# Design review: a nanobody against ribosomal protein mL53

The target is large ribosomal subunit protein mL53 from Saccharomycetales: MITKYFTSAIVRMPPAGHAAKLARVFLAQIPPRQRTDIDVQFKLLNPTETAVPEIKVKFKDGTLLDVDPLTTSTREMVETFDRHSRKLQVEDALKE

The starting binder is a 116-residue nanobody (VHH): EVQLVESGGGLVQAGGSLRLSCAASGSISDIAMMGWYRQAPGKQRVVVASILVNGITSYSNSVKGRFTISRDNAKNTVYLQMNSLKPEDTAVYYCWLLTDEDKGYWGQGTQVTVSS

Structure prediction before any mutation:
């Protein structure tokens, strides 16, 4: 997962299930050196909370993208965020 | 199987501090997450703090800024430093461990009582 162009991430993780596993996979792919550069807001939800599981990323260009953690596969999540990161990478290359 | 042993609970005056420890032992596969839950009398067990294997933490809003979770990976131990304790923090505190295979384990609980 390309995280170079992330500015913040909101992760609301339920205690168990597919969305919980997807949230842990997402967080594990953020390099330790970038955790001071990316504002990561992680919250473990109680089983009784009404808050919906969430994975949302803000990019350096101000774009907000999210995935539905209940239905999105790991591959789909990575492709969704990487598609926008690659767009920004191309734009950076053209500025040279 | 995995066994969790909590320690460090007790009685403390409001404004005081306590440090909880939880050591994991037994047949531990890869640990994904450790944390602390608490249960006040007549209430549901709720999350207090959690820490991922990569060190990313989460706190409930009621303890943020007052409690600090940390872990020693070499000892498979998680700690909860509790500062500025309030009577509302009175509860049984449970250690929790989640493996990469989604197996969850609970400790027996340690009582924390904060007197005014």
């Amino acid at each position: 997962m390309i995280t170079k162009y992330f500015t913040s991430a909101i992760v609301r993780m339920p205690p168990a299930g597919h969305a919980a596993k997807l949230a842990r996979v997402f967080l594990a792919q953020i390099p330790p050196r970038q955790r001071t550069d990316i504002d990561v807001q992680f919250k473990l939800l109680n089983p009784t909370e009404t808050a919906v599981p969430e994975i949302k990323v803000k990019f350096k260009d101000g774009t907000l993208l999210d995935v539905d953690p209940l239905t999105t596969s790991t591959r789909e999540m990575v492709e969704t965020f990487d598609r926008h990161s690659r767009k920004l990478q191309v734009e950076d290359a053209l500025k040279e | 199987e995995v066994q969790l042993v909590e320690s460090g609970g007790g009685l403390v005056q409001a404004g005081g501090s306590l440090r909880l420890s939880c050591a994991a032992s037994g047949s531990i596969s890869d640990i994904a997450m450790m944390g602390w839950y608490r249960q006040a009398p007549g209430k549901q067990r709720v999350v207090v703090a959690s820490i991922l294997v990569n060190g990313i933490t989460s706190y409930s809003n009621s303890v943020k800024g007052r409690f600090t979770i940390s872990r020693d990976n070499a000892k498979n131990t998680v700690y909860l430093q509790m500062n500025s304790l309030k009577p509302e923090d009175t509860a049984v505190y449970y250690c929790w461990l989640l493996t990469d295979e989604d197996k969850g384990y609970w400790g027996q609980g340690t009582q924390v009582t904060v007197s005014s």

All structures and binding changes here are computed predictions, not experimental observations. Residues are numbered sequentially along each chain, not by an antibody scheme.

The site combines a helical face of the target (A20, K21, R24, L27), strand residues (M13, V40, F42, K43, L44), the nearby R35 and a loop running from L45 to T48. At the start, binder M33 in CDR1 and L52 and I56 in CDR2 cover its hydrophobic middle, framework residues meet the loop, and D102 in CDR3 forms a salt bridge with target R24. Each round modifies the parent, meaning the best design so far.

## Round 1: M33P

Swapped into the parent, M33P is predicted to boost binding. In CDR1, methionine lies against target M13, F42 and L44, while proline keeps M13 and meets R24. Binder Y37 gains a hydrogen bond to the target's L45 backbone and contact with P47, and binder S50 reaches target L44, though a few contacts elsewhere lapse. The compact, rigid ring may let the framework sit closer. P33 is carried forward.

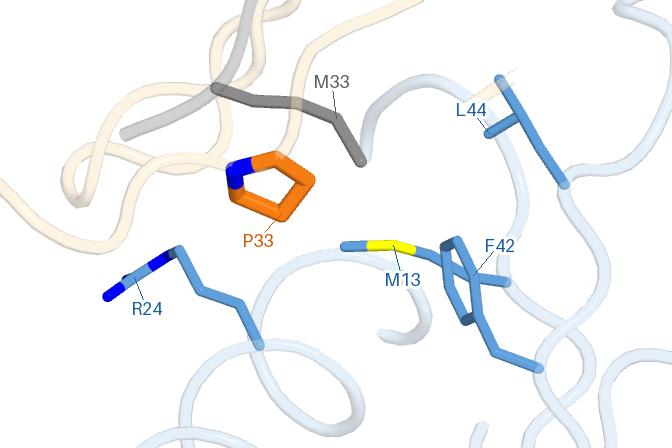
M33P near target M13, R24, F42 and L44, with the old side chain gray, the new one orange and target residues blue. In every panel, a dashed line is a polar contact in that particular model; only those that persist from model to model count as bonds in the text.

## Round 2: S50I/D102M

S50I/D102M likely makes the binder far looser than the parent. Binder S50, in CDR2, rests on target L44, and D102 contacts target G17 and K21, with a backbone hydrogen bond to G17. The variant cannot be placed on the target with confidence, so neither substitution can be singled out. Both are dropped.

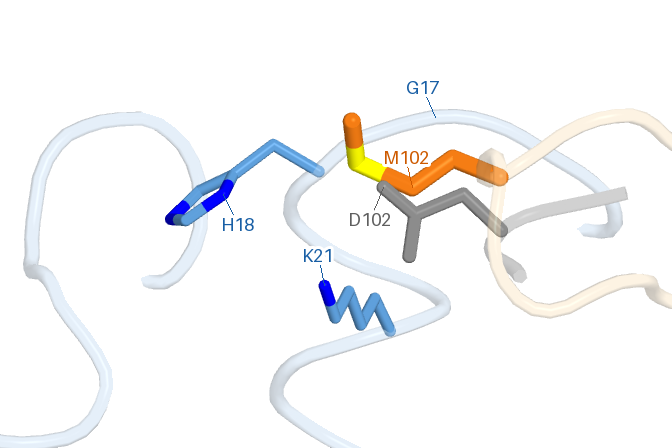
D102M beside target G17, H18 and K21.

## Round 3: I56F

Grafting I56F onto the parent improves its predicted grip. Isoleucine contacts only target V40, whereas phenylalanine spans L27, R35 and V40. Binder N54 and S58 recover hydrogen bonds to the target, while CDR3 gives up contacts with target R24. The broad ring plausibly fills this largely aliphatic patch and steadies CDR2. F56 joins the parent.

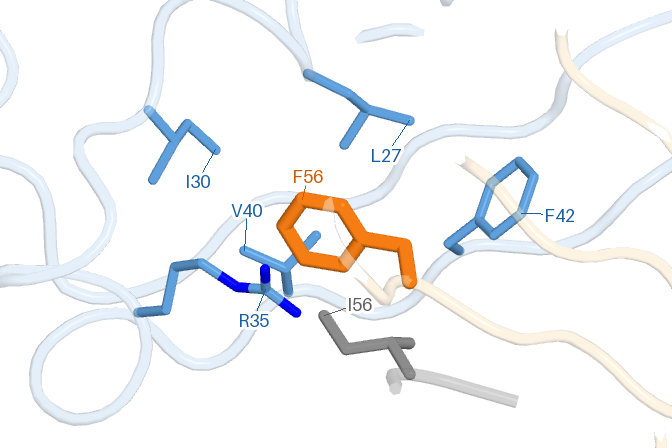
I56F among target L27, I30, R35, V40 and F42.

## Round 4: G55W/D102L

Given G55W/D102L, the variant is expected to fall short of the parent. Tryptophan leans on target R35, which the CDR2 glycine only grazes. Leucine keeps target K21 but loses G17, and the hydrogen bonds just recovered by binder N54 and S58 disappear. Either substitution could be responsible, and neither is kept.

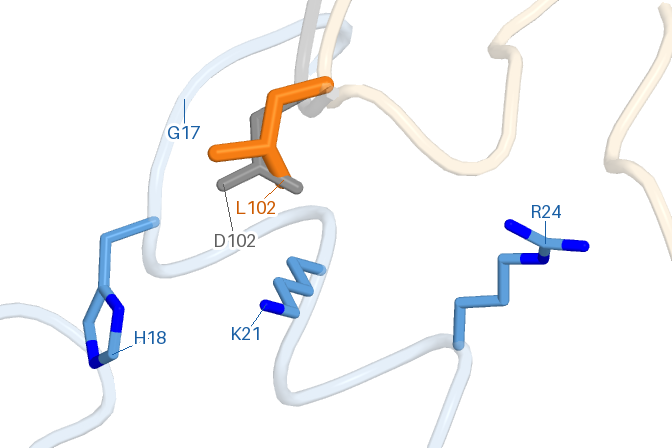
D102L near target G17, H18, K21 and R24.

## Round 5: L98I

Carrying L98I, the binder forms a weaker modelled interaction than the parent does. This CDR3 side chain moves from target A20 to A16. Trading one alanine for another does little to explain the loss, and the parent stays as it is.

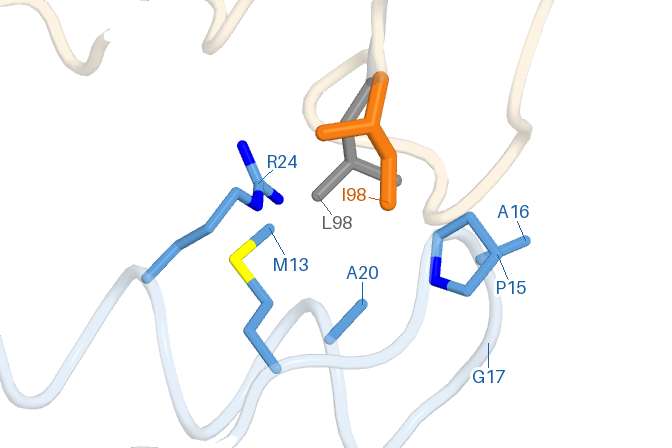
L98I with target M13, A16, A20 and R24 nearby.

## Round 6: E101D

Swapped into the parent, E101D leaves predicted binding about the same. Neither acid holds a lasting contact with the target from this CDR3 position, so the shorter chain presumably has little to disturb. E101 stays.

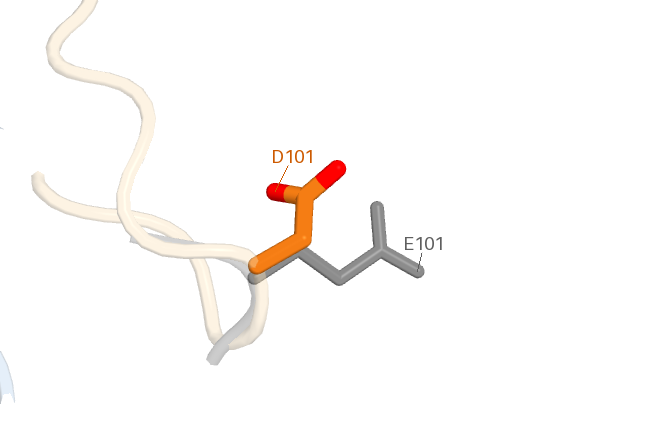
E101D, with no target residue close enough to be drawn.

## Round 7: N54V

N54V likely makes the binder neither tighter nor looser. Valine gives up asparagine's hydrogen bond to the target's L27 backbone and touches A28 instead, while its own backbone still bonds to target R35. The nonpolar contact may offset the lost polar one. The parent retains N54.

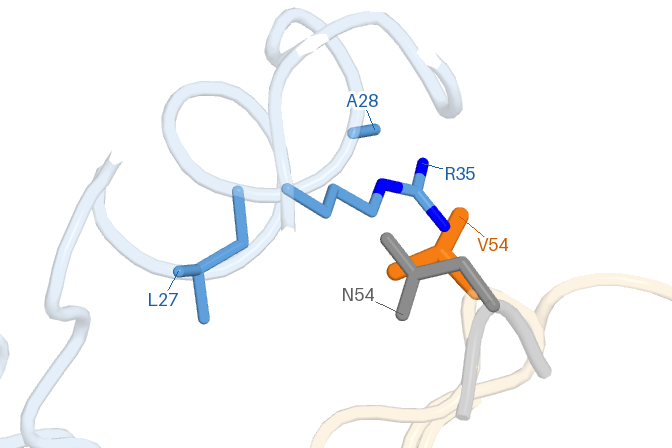
N54V beside target L27, A28 and R35.

## Round 8: L52I

Grafting L52I onto the parent leaves its predicted grip essentially unchanged. Both isomers sit against target L27 and F42, suggesting that either shape suits this hydrophobic spot. Binder V53 and N54 pick up contacts with target A28 to no evident benefit, and L52 remains.

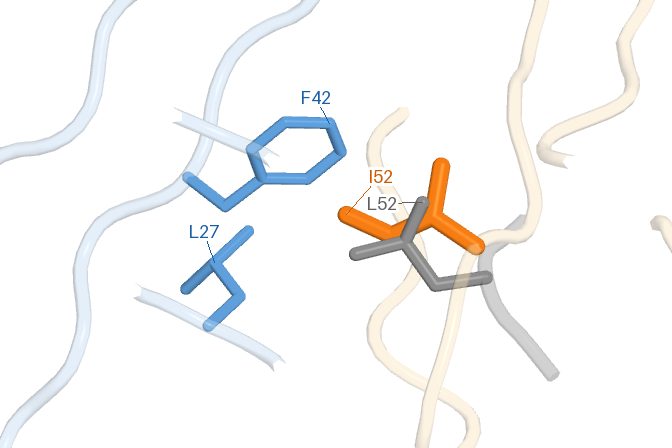
L52I against target L27 and F42.

## Round 9: G55N/S58T

Given G55N/S58T, the variant is expected to trail the parent. Asparagine, like glycine, only brushes target R35. Serine hydrogen-bonds to the backbone of target F42 and L44 and touches F42 and K43, whereas threonine keeps only the packing on F42. Those lost strand bonds are a plausible cause, though S58T is not tested alone. A new bond from binder Q44 to target T48 does not compensate, and the pair is dropped.

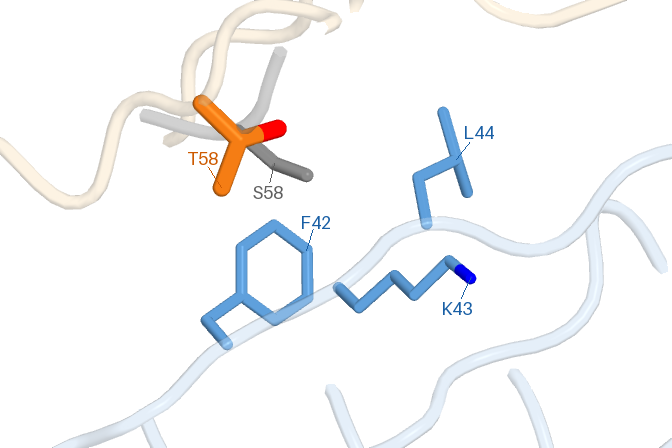
S58T alongside target F42, K43 and L44.

## Round 10: F56M

Carrying F56M, the binder is predicted to interact more weakly than the parent. Methionine holds target V40 and adds F42, but leaves L27 and R35. Binder N54 and S58 each lose a hydrogen bond to the target backbone. A flexible chain seems a poor stand-in for the ring, so F56 stays.

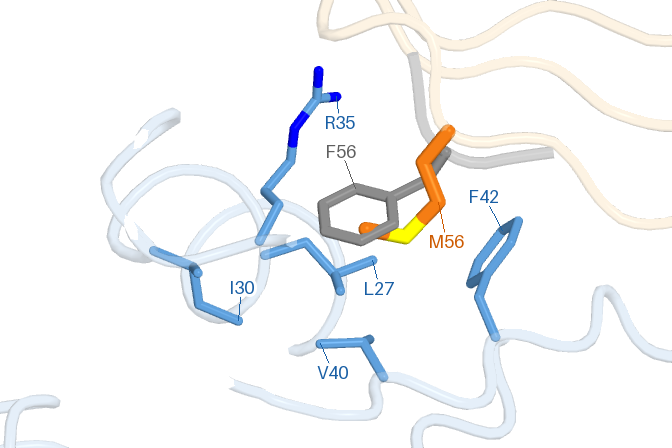
F56M among target L27, I30, R35, V40 and F42.

## Round 11: Y59F

Swapped into the parent, Y59F makes no real difference to computed binding. This CDR2 residue has no persistent target contact with or without its hydroxyl. The substitution is not kept.

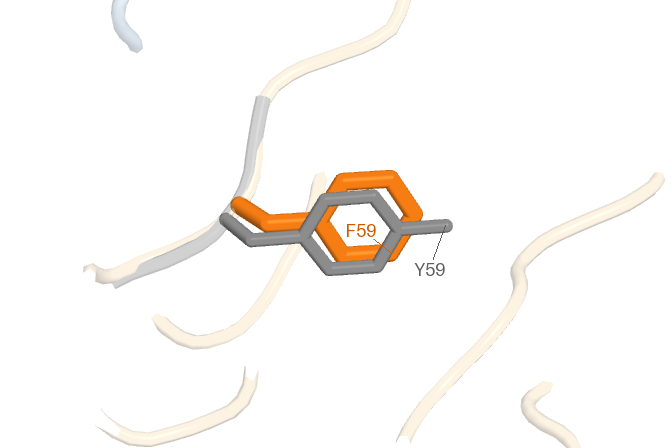
Y59F, with no target residue within drawing range.

## Round 12: F56L/D102S

F56L/D102S likely makes the binder looser than the parent. Leucine, like methionine, contacts target V40 and F42 instead of bridging to L27 and R35. Binder L52 and N54 also lose target L27, and P33 loses target M13. Serine preserves the G17 backbone bond and adds one to the target's K21 backbone. The missing ring is the likelier cause, although the two effects are not separated. Both are discarded.

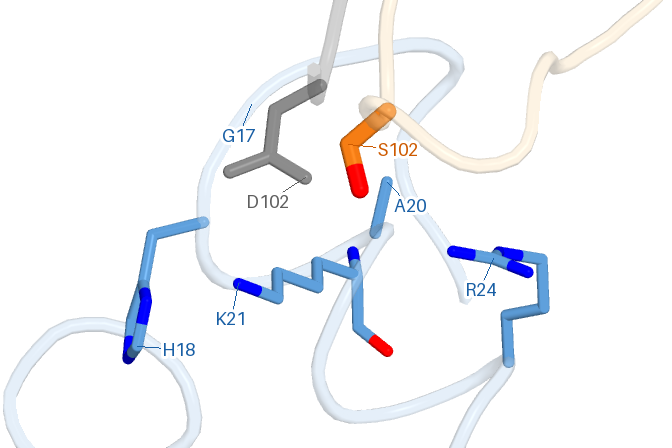
D102S near target G17, A20, K21 and R24.

## Round 13: F56V

Grafting F56V onto the parent loosens its predicted grip. Valine hardly reaches target V40 and F42, and binder N54 and S58 again lose hydrogen bonds. New contacts with target A28 and R24 do not make up for this. As with the other aliphatic residues here, the patch appears underfilled. F56 is retained.

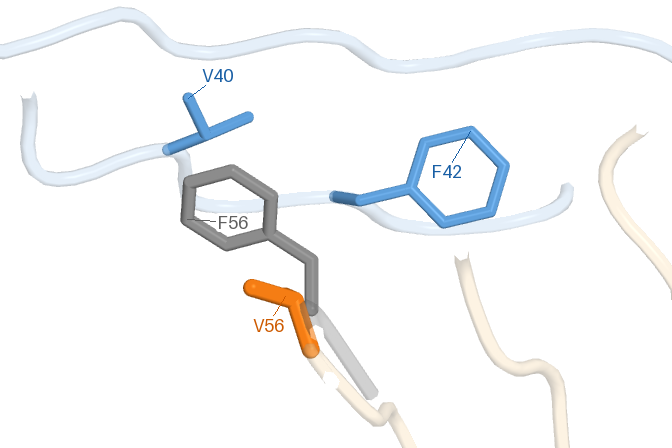
F56V near target V40 and F42, with the old binder laid onto the new pose.

## Round 14: N54M

Given N54M, the variant is expected to roughly equal the parent. Methionine exchanges the bond to the target's L27 backbone for packing on P32 and R35, and keeps the backbone bond to R35. As with valine, the asparagine side chain appears replaceable. The parent is unchanged.

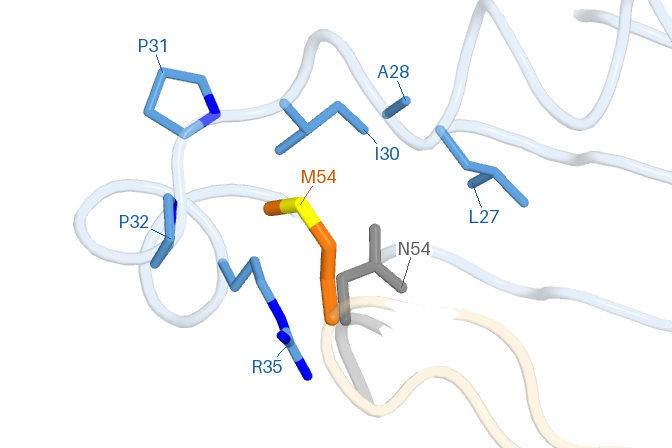
N54M near target L27, P32 and R35.

## Round 15: L98R/D102S

Carrying L98R/D102S, the binder is predicted to interact far more weakly than the parent. No reliable pose emerges to replace the contacts of binder L98 with target A20 and of D102 with target G17 and K21. Adding a positive charge and removing a negative one near target K21 and R24 may be repulsive. D102S still allows a pose in round 12, which casts suspicion on arginine without isolating it. Neither is kept.

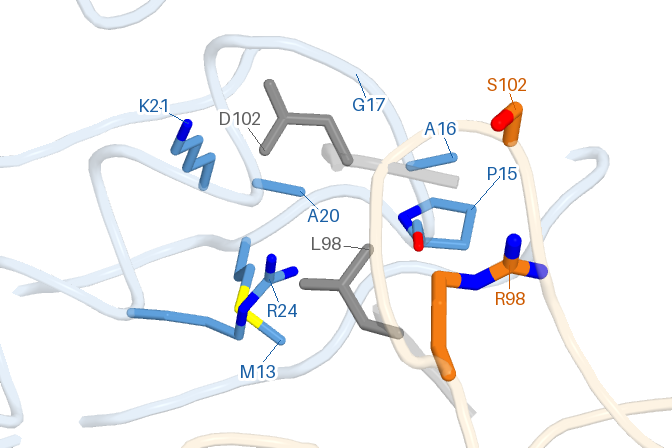
L98R/D102S near target M13, G17, A20, K21 and R24.

## Round 16: G55Y/L98I

Swapped into the parent, G55Y/L98I is predicted to strengthen binding. Tyrosine lies against target R35, and isoleucine contacts target M13 and R24 as well as A20. Binder D30 and I31 also engage R35, and P33 reaches target F42, while binder N54 loses its hydrogen bonds and F56 leaves target L27. L98I alone is unfavorable in this same parent, so tyrosine makes the difference, perhaps by reseating the loops. Whether it needs isoleucine is untested. Both are carried forward.

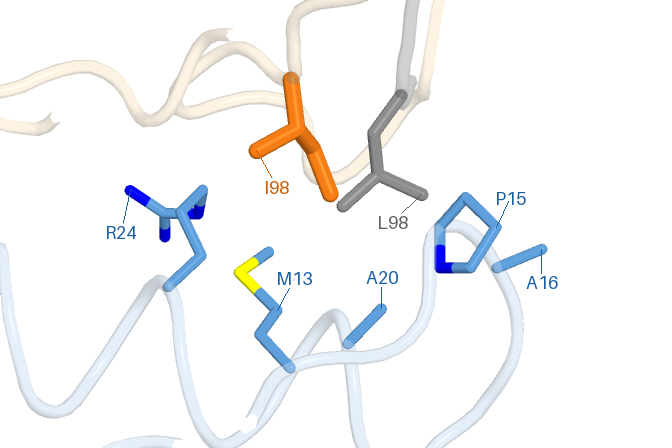
L98I among target M13, A20 and R24.

## Round 17: I31F

I31F likely makes the binder tighter than the parent. In CDR1, isoleucine touches target R35, and phenylalanine extends to L27 as well. Binder V47 gains target L45 and binder L52 gains target V40, while the D30 salt bridge to target R35 is lost. The ring may supply the cover on L27 that F56 no longer provides. F31 is kept.

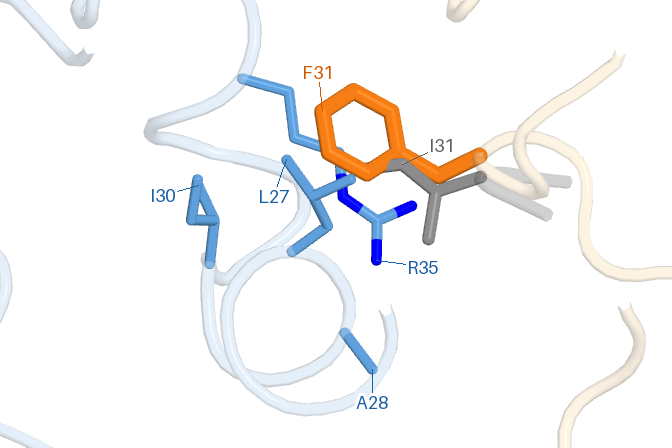
I31F near target L27, A28, I30 and R35.

## What the target wants

The best design carries I31F/M33P/G55Y/I56F/L98I and is predicted to bind far better than the start: EVQLVESGGGLVQAGGSLRLSCAASGSISDFAPMGWYRQAPGKQRVVVASILVNYFTSYSNSVKGRFTISRDNAKNTVYLQMNSLKPEDTAVYYCWLITDEDKGYWGQGTQVTVSS

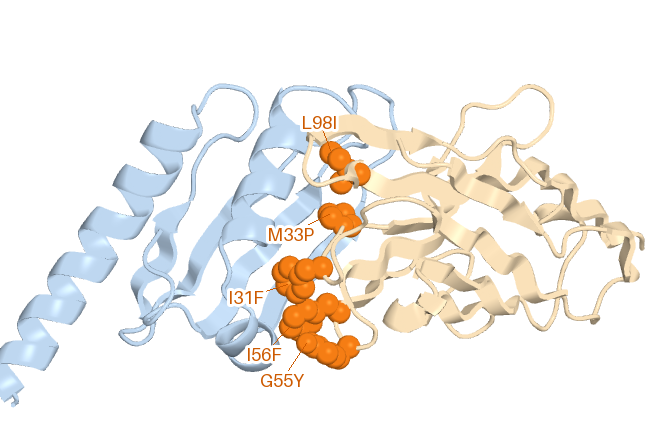
The final complex, with the target pale blue, the binder pale orange and side chains that differ from the start as orange spheres.

The predictions favor hydrophobic cover over the middle of the site. Binder F31 takes target L27 and R35, and the compact P33 takes M13 and F42. Leucine or isoleucine at binder 52 suits target L27 and F42. Binder Y55 and F56 end up on target T36 and on D39 and V40, respectively. Phenylalanine is preferred at 56 over every aliphatic residue tried. Y55 is supported only alongside I98, which meets target M13 and R24.

Around this core, the models favor small polar residues at binder 50 and 58, where serines bond to the target's strand backbone. Framework Y37, V46 and V47 hold the target's L44 to P47 stretch, and binder W96 and W106 cover target P15. Acidic D100 and D102 in CDR3 pair with target R24.

The changes to avoid are shrinking F56 and, on the weaker evidence of paired substitutions, enlarging S50 or S58, replacing D102 or putting a positive charge at 98. The substitutions tried at binder 54, 59 and 101 offer no predicted gain.